Engineer: What does the surface that this binder covers look like? The target is Imm1, an immunity protein from Actinopolyspora, and the binder is a 67-residue minibinder.
Target sequence: MTIRAKHFEFEPDSTVTKNLHESTLATGSDVETFLARLLDPNANEAILTHESRPTKQHPLTGRTPPDHSLRIAVAGGYGYAEYTGPGHWCQAVGDPASPEYHTSRSETMRAGNGLSFPTLTRLVTEFLETGELPQLVTWREQADPSVTHPS
Starting binder sequence: SSEEIERLRKEGGVDEEEFDEIVEMMLLRFDAKGIVEKYSLSELKKLMEEKLIEFLERIKERRRKRR

In silico complex, binder last:
Amino acid sequence: MTIRAKHFEFEPDSTVTKNLHESTLATGSDVETFLARLLDPNANEAILTHESRPTKQHPLTGRTPPDHSLRIAVAGGYGYAEYTGPGHWCQAVGDPASPEYHTSRSETMRAGNGLSFPTLTRLVTEFLETGELPQLVTWREQADPSVTHPS
Amino acid sequence: SSEEIERLRKEGGVDEEEFDEIVEMMLLRFDAKGIVEKYSLSELKKLMEEKLIEFLERIKERRRKRR
Repeated sequence: MTIRAKHFEFEPDSTVTKNLHESTLATGSDVETFLARLLDPNANEAILTHESRPTKQHPLTGRTPPDHSLRIAVAGGYGYAEYTGPGHWCQAVGDPASPEYHTSRSETMRAGNGLSFPTLTRLVTEFLETGELPQLVTWREQADPSVTHPS
Repeated sequence: SSEEIERLRKEGGVDEEEFDEIVEMMLLRFDAKGIVEKYSLSELKKLMEEKLIEFLERIKERRRKRR
């Protein structure tokens, strides 16, 4: 069972020049090593997909991407996780004191959703082992994406 | 329009690979919440374009502020 992980690393002192990195995570040790890499201030949030999950063809693009993703952002001493998959668009609930975080891709991780690094690591390791929405944490469902919300 | 989207993408420093990720993410959210099944193809295209423009404008604004 493996996770496919993608993220960008910006070149120093640039907000536009960046390099794509792709990783395959097969073990808990690979998860730990990968998450430590996201601590680099030039790294952006990562998109994780599990190899055991099906692909689904989308009518607008004709592409057949995985039917899910687990998005991971690390900032301010916290780890944020967002899962999107059948029936779910949700963020992990974490430390009530954790701040709202806005990713480089303009995604908002809501206040109170920041996890400790050990909890984030266990969450991603559970995802590796199961290929399903991790049960380690409580999840907060996000609003219907077709509805416009103040950012 | 695709012309406006292309302009905003370039202005925000969003390369083609990052753009493909944004499109895939938005479609995945629409599918996860049953939106793909609710709307005609024409309606879905219009909604996607509106959301892409909104998203790219936010990326441009946030990346400019960080300079």

Analyst: It is a broad, mixed surface built from strands and loops. One end is basic, with target K6, K18 and R105 close to the hydrophobic F8 and I47. The middle offers acidic E82 and E107 beside W89. Around the edges lie H58, P59, L60 and R63 on one side and P145 and S146 on the other. The binder lays two helices across it. Helix 2 brings acids to the basic end and R29 to E82 and E107, while helix 3 runs past L60, S146 and the 102–107 strand. Both the structures and the effects on binding are computed, not measured, so whether any of these designs really binds is unknown.

Engineer: Start with three changes in helix 2: E21Y, V23I and L28Y.

Analyst: The variant is predicted to weaken binding by a large margin, so the parent sequence stays. In the parent, E21 forms salt bridges with target K6 and R105 and touches I47. Y21 still lies against I47 and R105, but it has no charge to pair with them. L28 rests on D67, H68, S69 and T84; Y28 gives up S69, reaches P66 and adds a hydrogen bond to its backbone. Residue 23 only grazes T61 either way. Losing an acid at the basic end probably hurts, though the three changes are not separated.

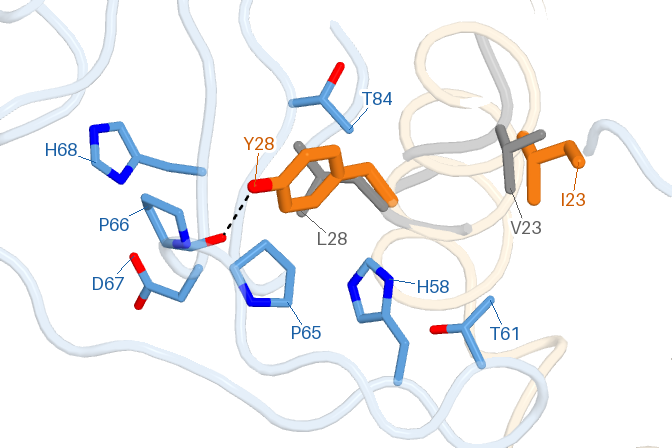
Close-up of L28Y and V23I, old side chains gray, new ones orange, and target residues H58, T61, P65, P66, D67, H68 and T84 blue. Throughout, dashed lines are the polar contacts of just the one model drawn; the description keeps to bonds found in a majority of the models.

Engineer: Next, K45W in helix 3, on the same parent sequence.

Analyst: It comes out level in the prediction, and the parent sequence is kept. K45 lies along target L60, and W45 does the same. The larger aromatic ring finds no additional partner of its own, which may be why its size brings no predicted gain.

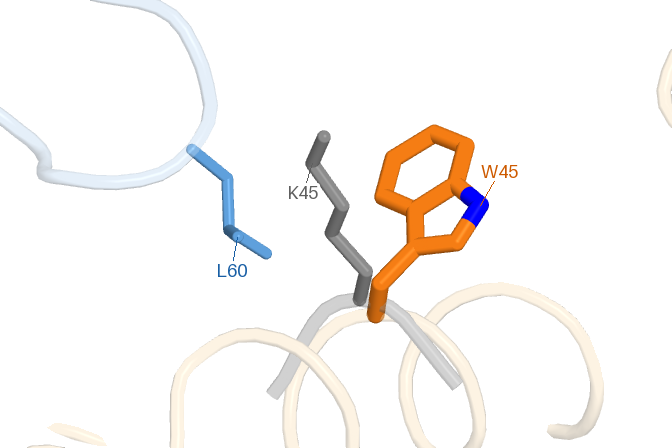
Close-up of K45W beside the target's L60.

Engineer: And I59M, also in helix 3?

Analyst: Predicted affinity neither rises nor falls, so the parent sequence is unchanged. I59 sits against target R105, and M59 keeps that contact. Both side chains are nonpolar and similar in bulk, so the swap is plausibly neutral. Some salt bridges elsewhere, D15 to K18 and E21 to K6, disappear from the model without a visible penalty.

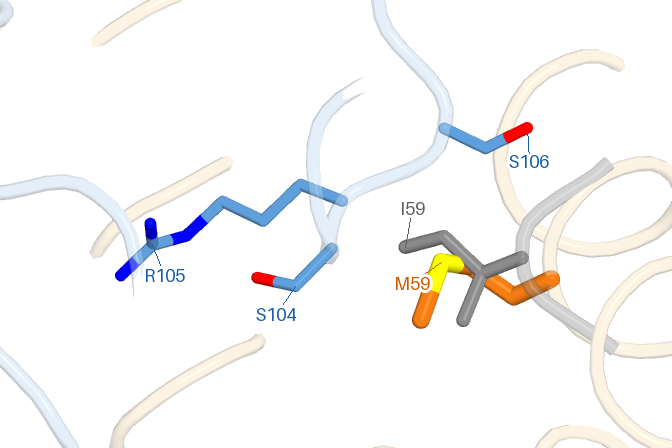
Close-up of I59M near target residues S104, R105 and S106.

Engineer: Now a triple: E17A and K33L in helix 2, with R63E in helix 3.

Analyst: No clear difference is predicted, and the parent sequence stays. E17 touches target L20, while A17 reaches nothing. K33 lies on W89 and P145 and pairs with E141; L33 keeps only W89. R63 hydrogen-bonds to the backbone of S104 but sits near the like-charged K18, and E63 loses the bond along with the clash of charge. Easing that repulsion may offset some of the losses, but the contacts cannot divide the result among three changes.

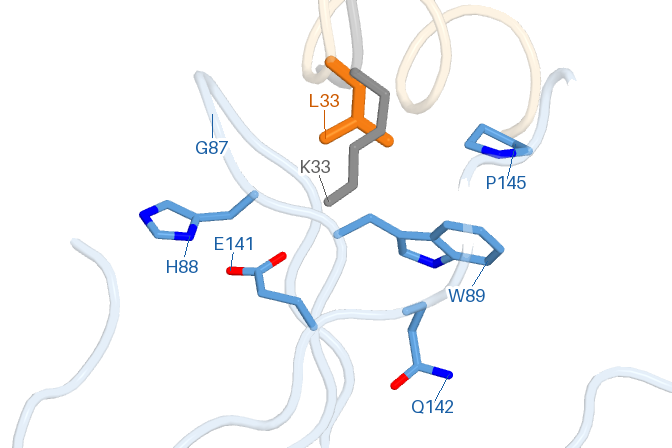
Close-up of K33L with target residues G87, H88, W89, E141, Q142 and P145.

Engineer: What about D15Y in the loop before helix 2, plus D20W and A32N within that helix?

Analyst: This variant underperforms the parent sequence in silico, so it is not carried forward. D15 has a salt bridge with target K18; Y15 instead lies on F8 and K18 and hydrogen-bonds to the K18 backbone. D20 pairs with R63, whereas W20 only rests against R63 and T61. A32 shares a backbone-to-backbone hydrogen bond with G87, and N32 loses it while bonding to the backbone of G85. Swapping two acids for aromatics costs two charge pairs, a likely part of the drop, though A32N may also contribute.

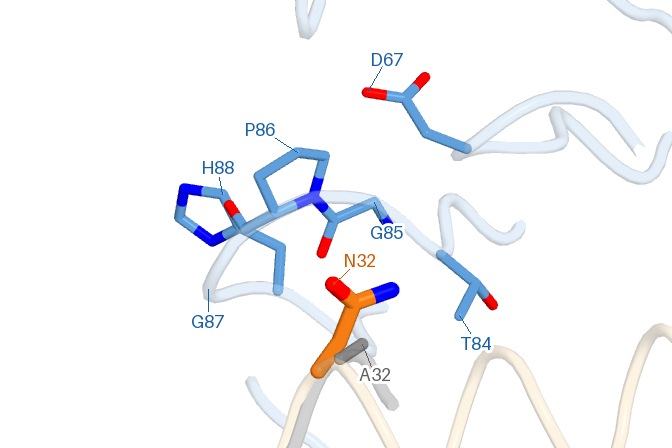
Close-up of A32N with target residues D67, T84, G85, P86, G87 and H88.

Engineer: Then F55Q alone, in helix 3.

Analyst: It is predicted to strengthen binding, a plain gain, and the variant becomes the new parent sequence. F55 lies over target R105, S106 and E107. Q55 replaces that contact with hydrogen bonds from its side chain to the R105 backbone and to E107. A polar side chain probably suits this polar stretch better than a phenyl ring. In the same model, E18 also gains a salt bridge with R105.

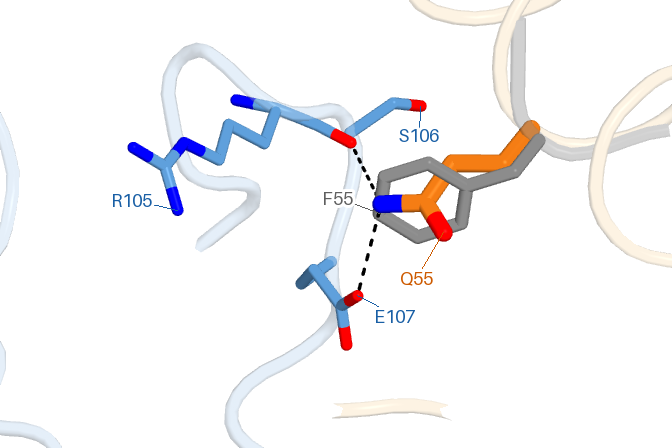
Close-up of F55Q with target residues R105, S106 and E107.

Engineer: With Q55 in place, try K46E, R58K and R62Q, all in helix 3.

Analyst: The prediction shows no meaningful change, so the Q55 parent sequence stays. Residue 46 has no lasting contact with the target before or after, and residue 58 only brushes S106 in both models. R62 hydrogen-bonds to the backbones of H102 and T103; Q62 keeps the T103 bond and exchanges the other for S106. One polar partner for another is a plausible reason for a neutral result.

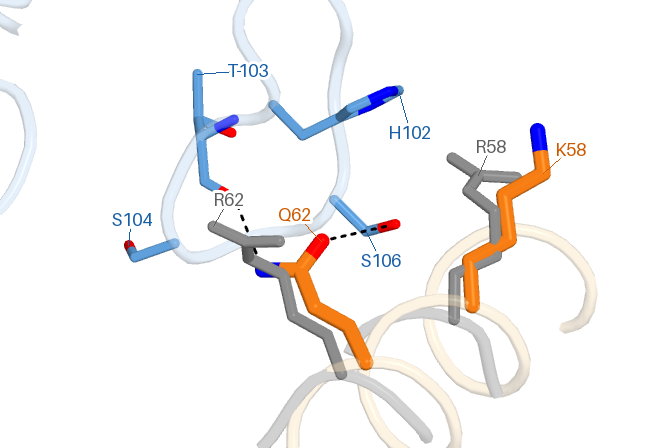
Close-up of R62Q and R58K with target residues H102, T103, S104 and S106.

Engineer: Next, D15R, R29Y and R58H together.

Analyst: Predicted affinity falls, and the parent sequence is kept. R29, in helix 2, forms salt bridges with target E82 and E107 and lies against T84 and W89. Y29 keeps W89 and touches P145, but both salt bridges are gone. In the loop, R15 replaces the D15–K18 salt bridge with a hydrogen bond to the K18 backbone. H58 has as little contact with S106 as R58. Lost charge pairing at 29 and 15 likely matters, but this variant cannot apportion the blame.

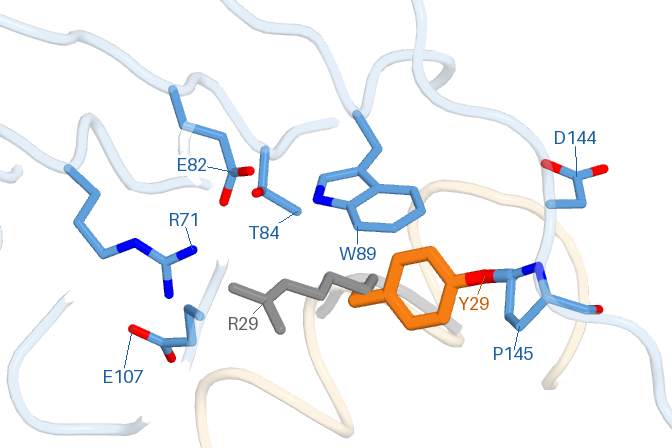
Close-up of R29Y with target residues R71, E82, T84, W89, E107, D144 and P145.

Engineer: Three hydrophobic replacements in helix 2: E18I, E21L and K33F.

Analyst: The variant comes out behind in the prediction and is dropped. E18 pairs with target K18 and R105; I18 rests on F8 and K18 without those salt bridges. E21 pairs with K6 and R105; L21 has only hydrophobic contact with F8, I47 and R105. F33 spreads over G87, H88, W89 and P145 but loses the salt bridge with E141 and the hydrogen bond to the Q142 backbone. Extra nonpolar contact apparently does not repay the lost charges.

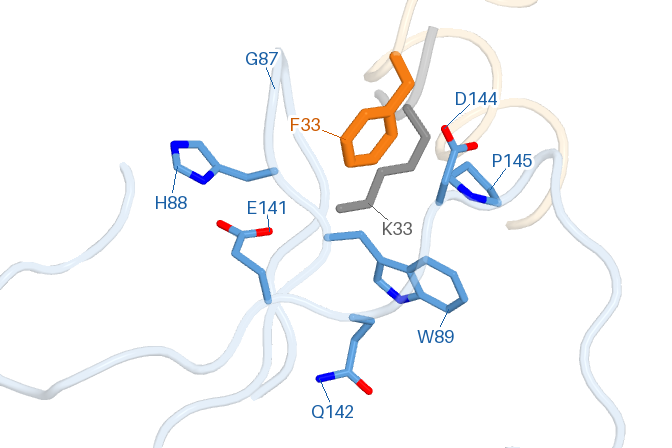
Close-up of K33F with target residues G87, H88, W89, E141, Q142, D144 and P145.

Engineer: Then a gentler change at one of those positions: E21D, alone.

Analyst: Binding is predicted to hold steady, and the parent sequence remains. D21 keeps both salt bridges, with target K6 and R105, and now touches I47. The charge is preserved on a shorter side chain, which fits the neutral outcome.

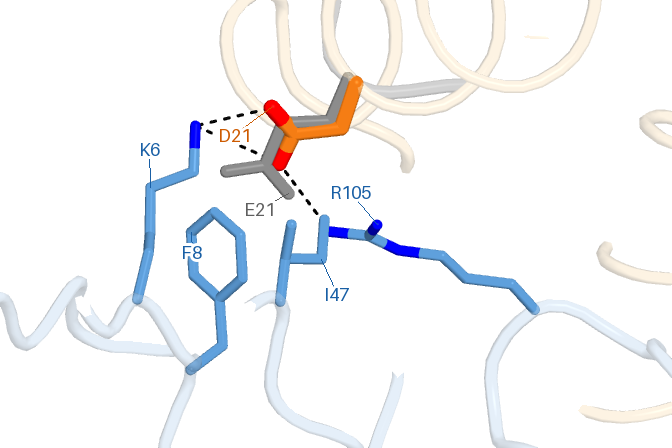
Close-up of E21D with target residues K6, F8, I47 and R105.

Engineer: How about E18Q and F30W in helix 2, with Q55R in helix 3?

Analyst: This one is predicted to diminish binding severely, so the parent sequence stays. Q18 still touches target F8 and K18 and hydrogen-bonds to K18, but the salt bridges with K18 and R105 are lost. F30 sits on P145, while W30 has no stable contact. R55 pairs with E107 yet loses the hydrogen bond to the R105 backbone. Neutralizing E18 next to two basic residues is one likely cost; the other two changes could be just as damaging.

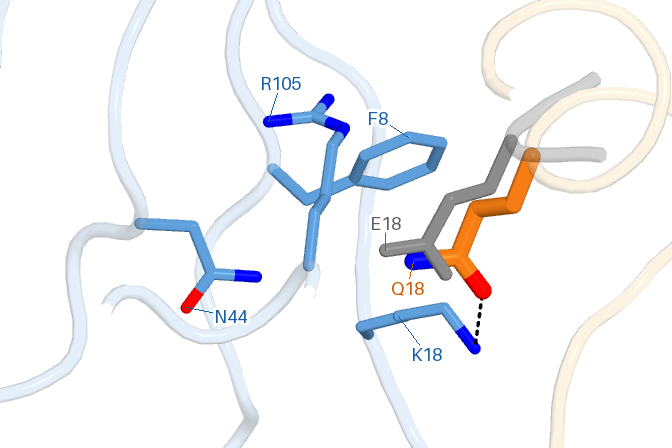
Close-up of E18Q with target residues F8, K18, N44 and R105.

Engineer: K33L by itself, in helix 2?

Analyst: It performs on a par with the parent sequence in silico, so nothing is carried forward. K33 touches target W89 and P145, pairs with E141 and hydrogen-bonds to the Q142 backbone. L33 gives up both polar links but lies on H88, W89 and P145. Nonpolar contact may make up for the lost polar ones here.

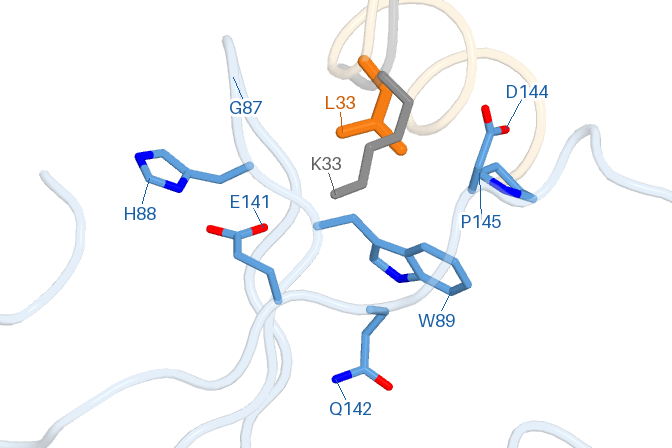
Close-up of K33L with target residues G87, H88, W89, E141, Q142, D144 and P145.

Engineer: And L27I, further back in the same helix?

Analyst: No shift in affinity is predicted, and the parent sequence stays. L27 and I27 both rest on target H58 and L60. They are isomers of equal bulk, so an even result is unsurprising.

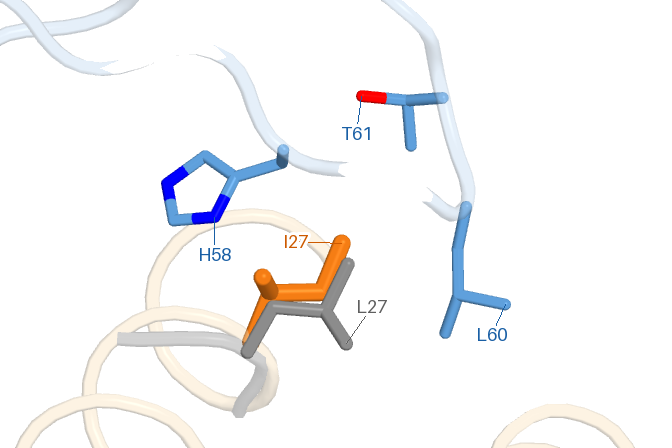
Close-up of L27I with target residues H58, L60 and T61.

Engineer: Back to helix 3 with R62N alone.

Analyst: The prediction is again flat, and the parent sequence is retained. R62 bonds to the backbones of target H102 and T103; N62 has a single hydrogen bond, to S106. The backbone of R58 also gains a bond to S106, which may help offset the loss.

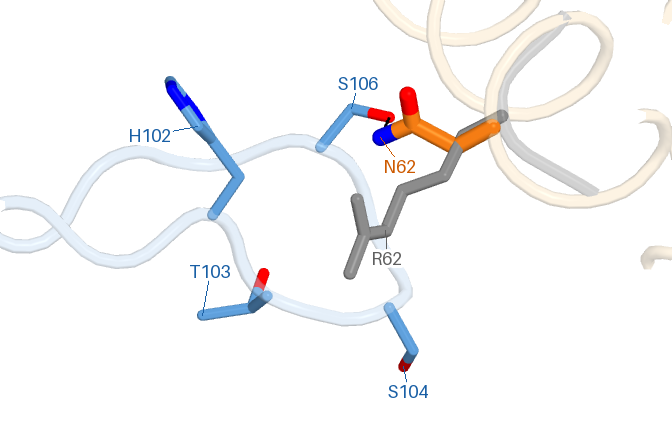
Close-up of R62N with target residues H102, T103, S104 and S106.

Engineer: Now E21D and E24D in helix 2, combined with R62Q in helix 3.

Analyst: The variant outperforms the parent sequence in silico by a plain margin and replaces it. D21 keeps its salt bridges with target K6 and R105 and adds I47. E24 touches only P65, whereas D24 reaches H58, R63 and P65 and forms a salt bridge with R63. Q62 trades the H102 backbone bond for contact with S106, keeping T103. Since E21D alone is neutral, D24's new charge pair is a reasonable candidate for the gain, but E24D is not tested alone.

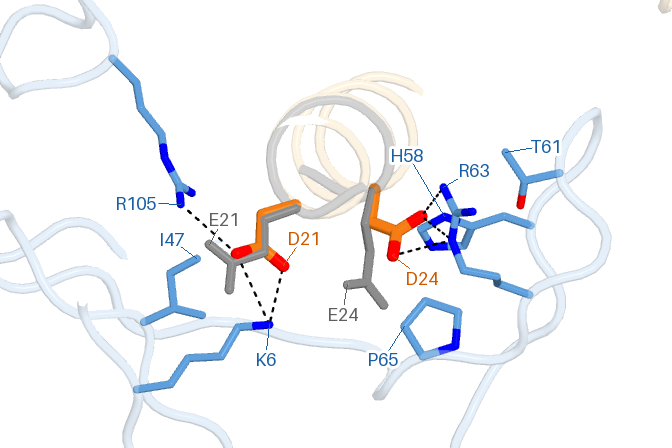
Close-up of E21D and E24D with target residues K6, I47, H58, T61, R63, P65 and R105.

Engineer: On that new parent sequence, with D21, D24, Q55 and Q62, try D15S, K33L and R58K.

Analyst: It is predicted to bind about as well as the parent sequence, which stays. D15 only skims target F8 and K18 in this model, and S15 does little more than graze F8. L33 keeps W89 but loses P145, E141 and Q142. R58 hydrogen-bonds to S106 and its backbone; K58 scarcely meets it. K51 gains a salt bridge with D144, which may compensate in part.

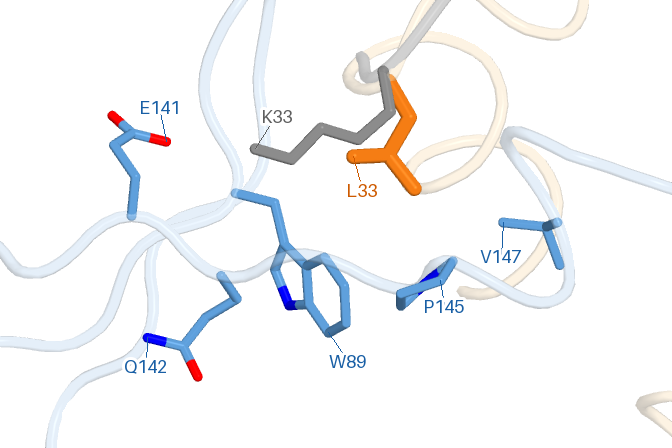
Close-up of K33L with target residues W89, E141, Q142, P145 and V147.

Engineer: K33L alone on this parent sequence?

Analyst: Once more the prediction finds no real difference, so K33 stays. L33 holds on to target W89 while losing P145, the E141 salt bridge and the Q142 backbone bond. Nearby, F30 and I35 move from P145 to V147. The surviving nonpolar contact with W89 may be enough to keep the balance.

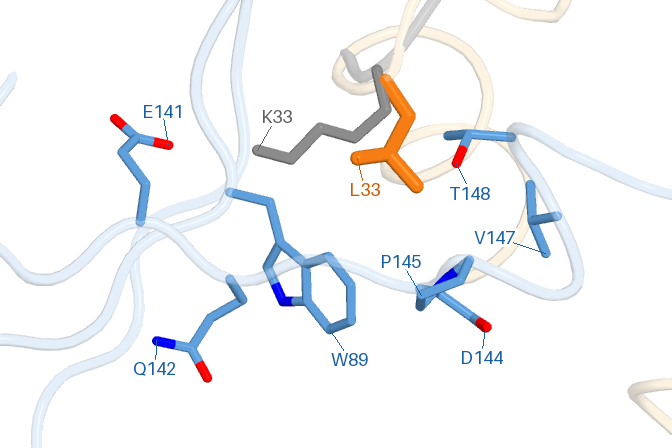
Close-up of K33L with target residues W89, E141, Q142, D144, P145, V147 and T148.

Engineer: Then L27M, R29Y and F30I, all in helix 2.

Analyst: Binding is predicted to weaken, and the parent sequence is kept. M27 extends from target H58 to P59 and L60 as well. Y29 stays on T84 and W89, but a hydrogen bond to E82 replaces the salt bridges with E82 and E107. I30 shifts from P145 to V147. Losing the positive charge at 29 is the likeliest cost, though F30I could share it.

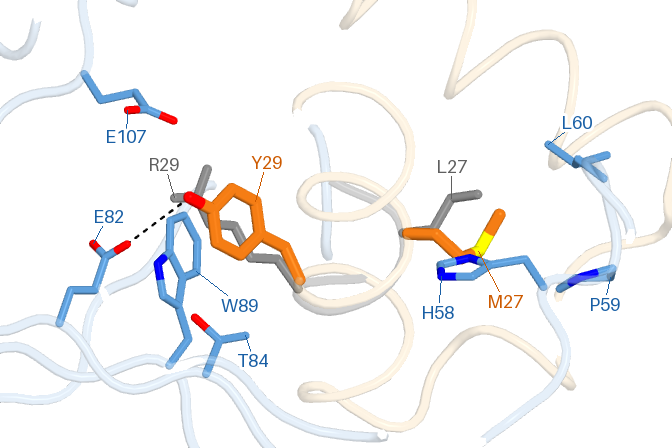
Close-up of R29Y and L27M with target residues H58, P59, L60, E82, T84, W89 and E107.

Engineer: Finally, V23D in helix 2.

Analyst: It comes out even in the prediction, so the parent sequence stands. V23 merely skirts target T61 and R63. D23 contacts and hydrogen-bonds to H58 and forms a salt bridge with R63. Because D20 and D24 already pair with R63, a third acid may be largely redundant.

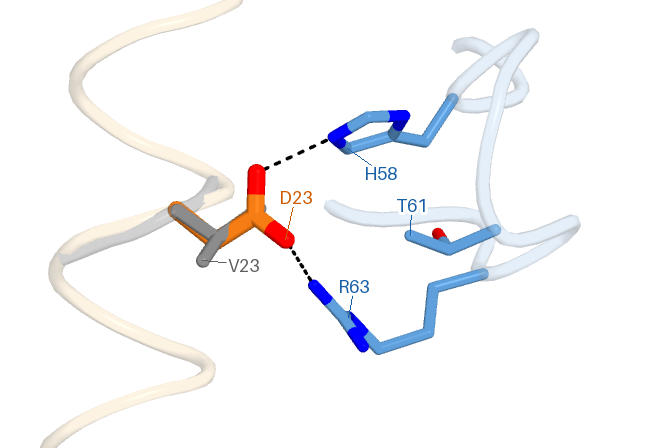
Close-up of V23D with target residues H58, T61 and R63.

Engineer: Which design is best overall, and what does this target want from a binder?

Analyst: The best is the parent sequence carrying E21D, E24D, F55Q and R62Q, predicted to bind far better than the start.
Final binder sequence: SSEEIERLRKEGGVDEEEFDDIVDMMLLRFDAKGIVEKYSLSELKKLMEEKLIEQLERIKEQRRKRR

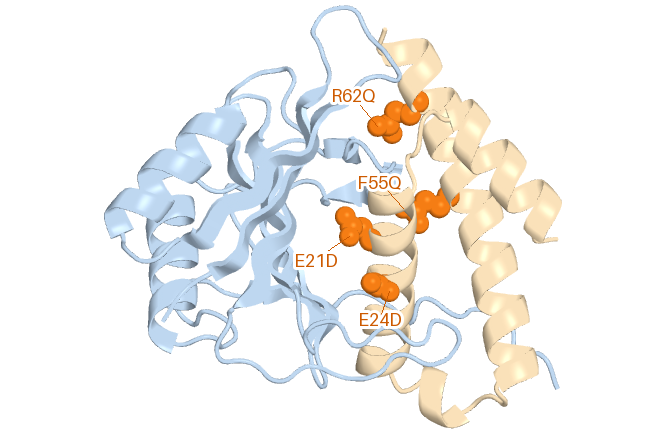
The whole final complex, target pale blue and binder pale orange, with side chains that differ from the start as orange spheres.

Analyst: The predictions favor matching charge along helix 2. Positions 18 and 21 want acids facing target K6, K18 and R105: D or E serves at 21, while every variant that removes either acid falls, always alongside other changes. D20 and D24 suit R63, with D24's benefit still unisolated. Position 29 wants arginine for E82 and E107; tyrosine appears only in weaker variants, again in company.

In helix 3, position 55 favors a polar, uncharged glutamine over phenylalanine, the clearest single-change lesson. Position 62 accepts R, N or Q, all able to hydrogen-bond near T103 and S106. Nonpolar side chains suit 27 and 59, where close substitutes are neutral. Position 33 takes lysine or leucine against W89, and 45 and 23 are also tolerant.

What to avoid is trading the acids at the basic end, or R29, for hydrophobic or aromatic bulk. Caution is also sensible at L28, F30 and A32, whose replacements occur only in weaker combinations and so remain unproven as causes.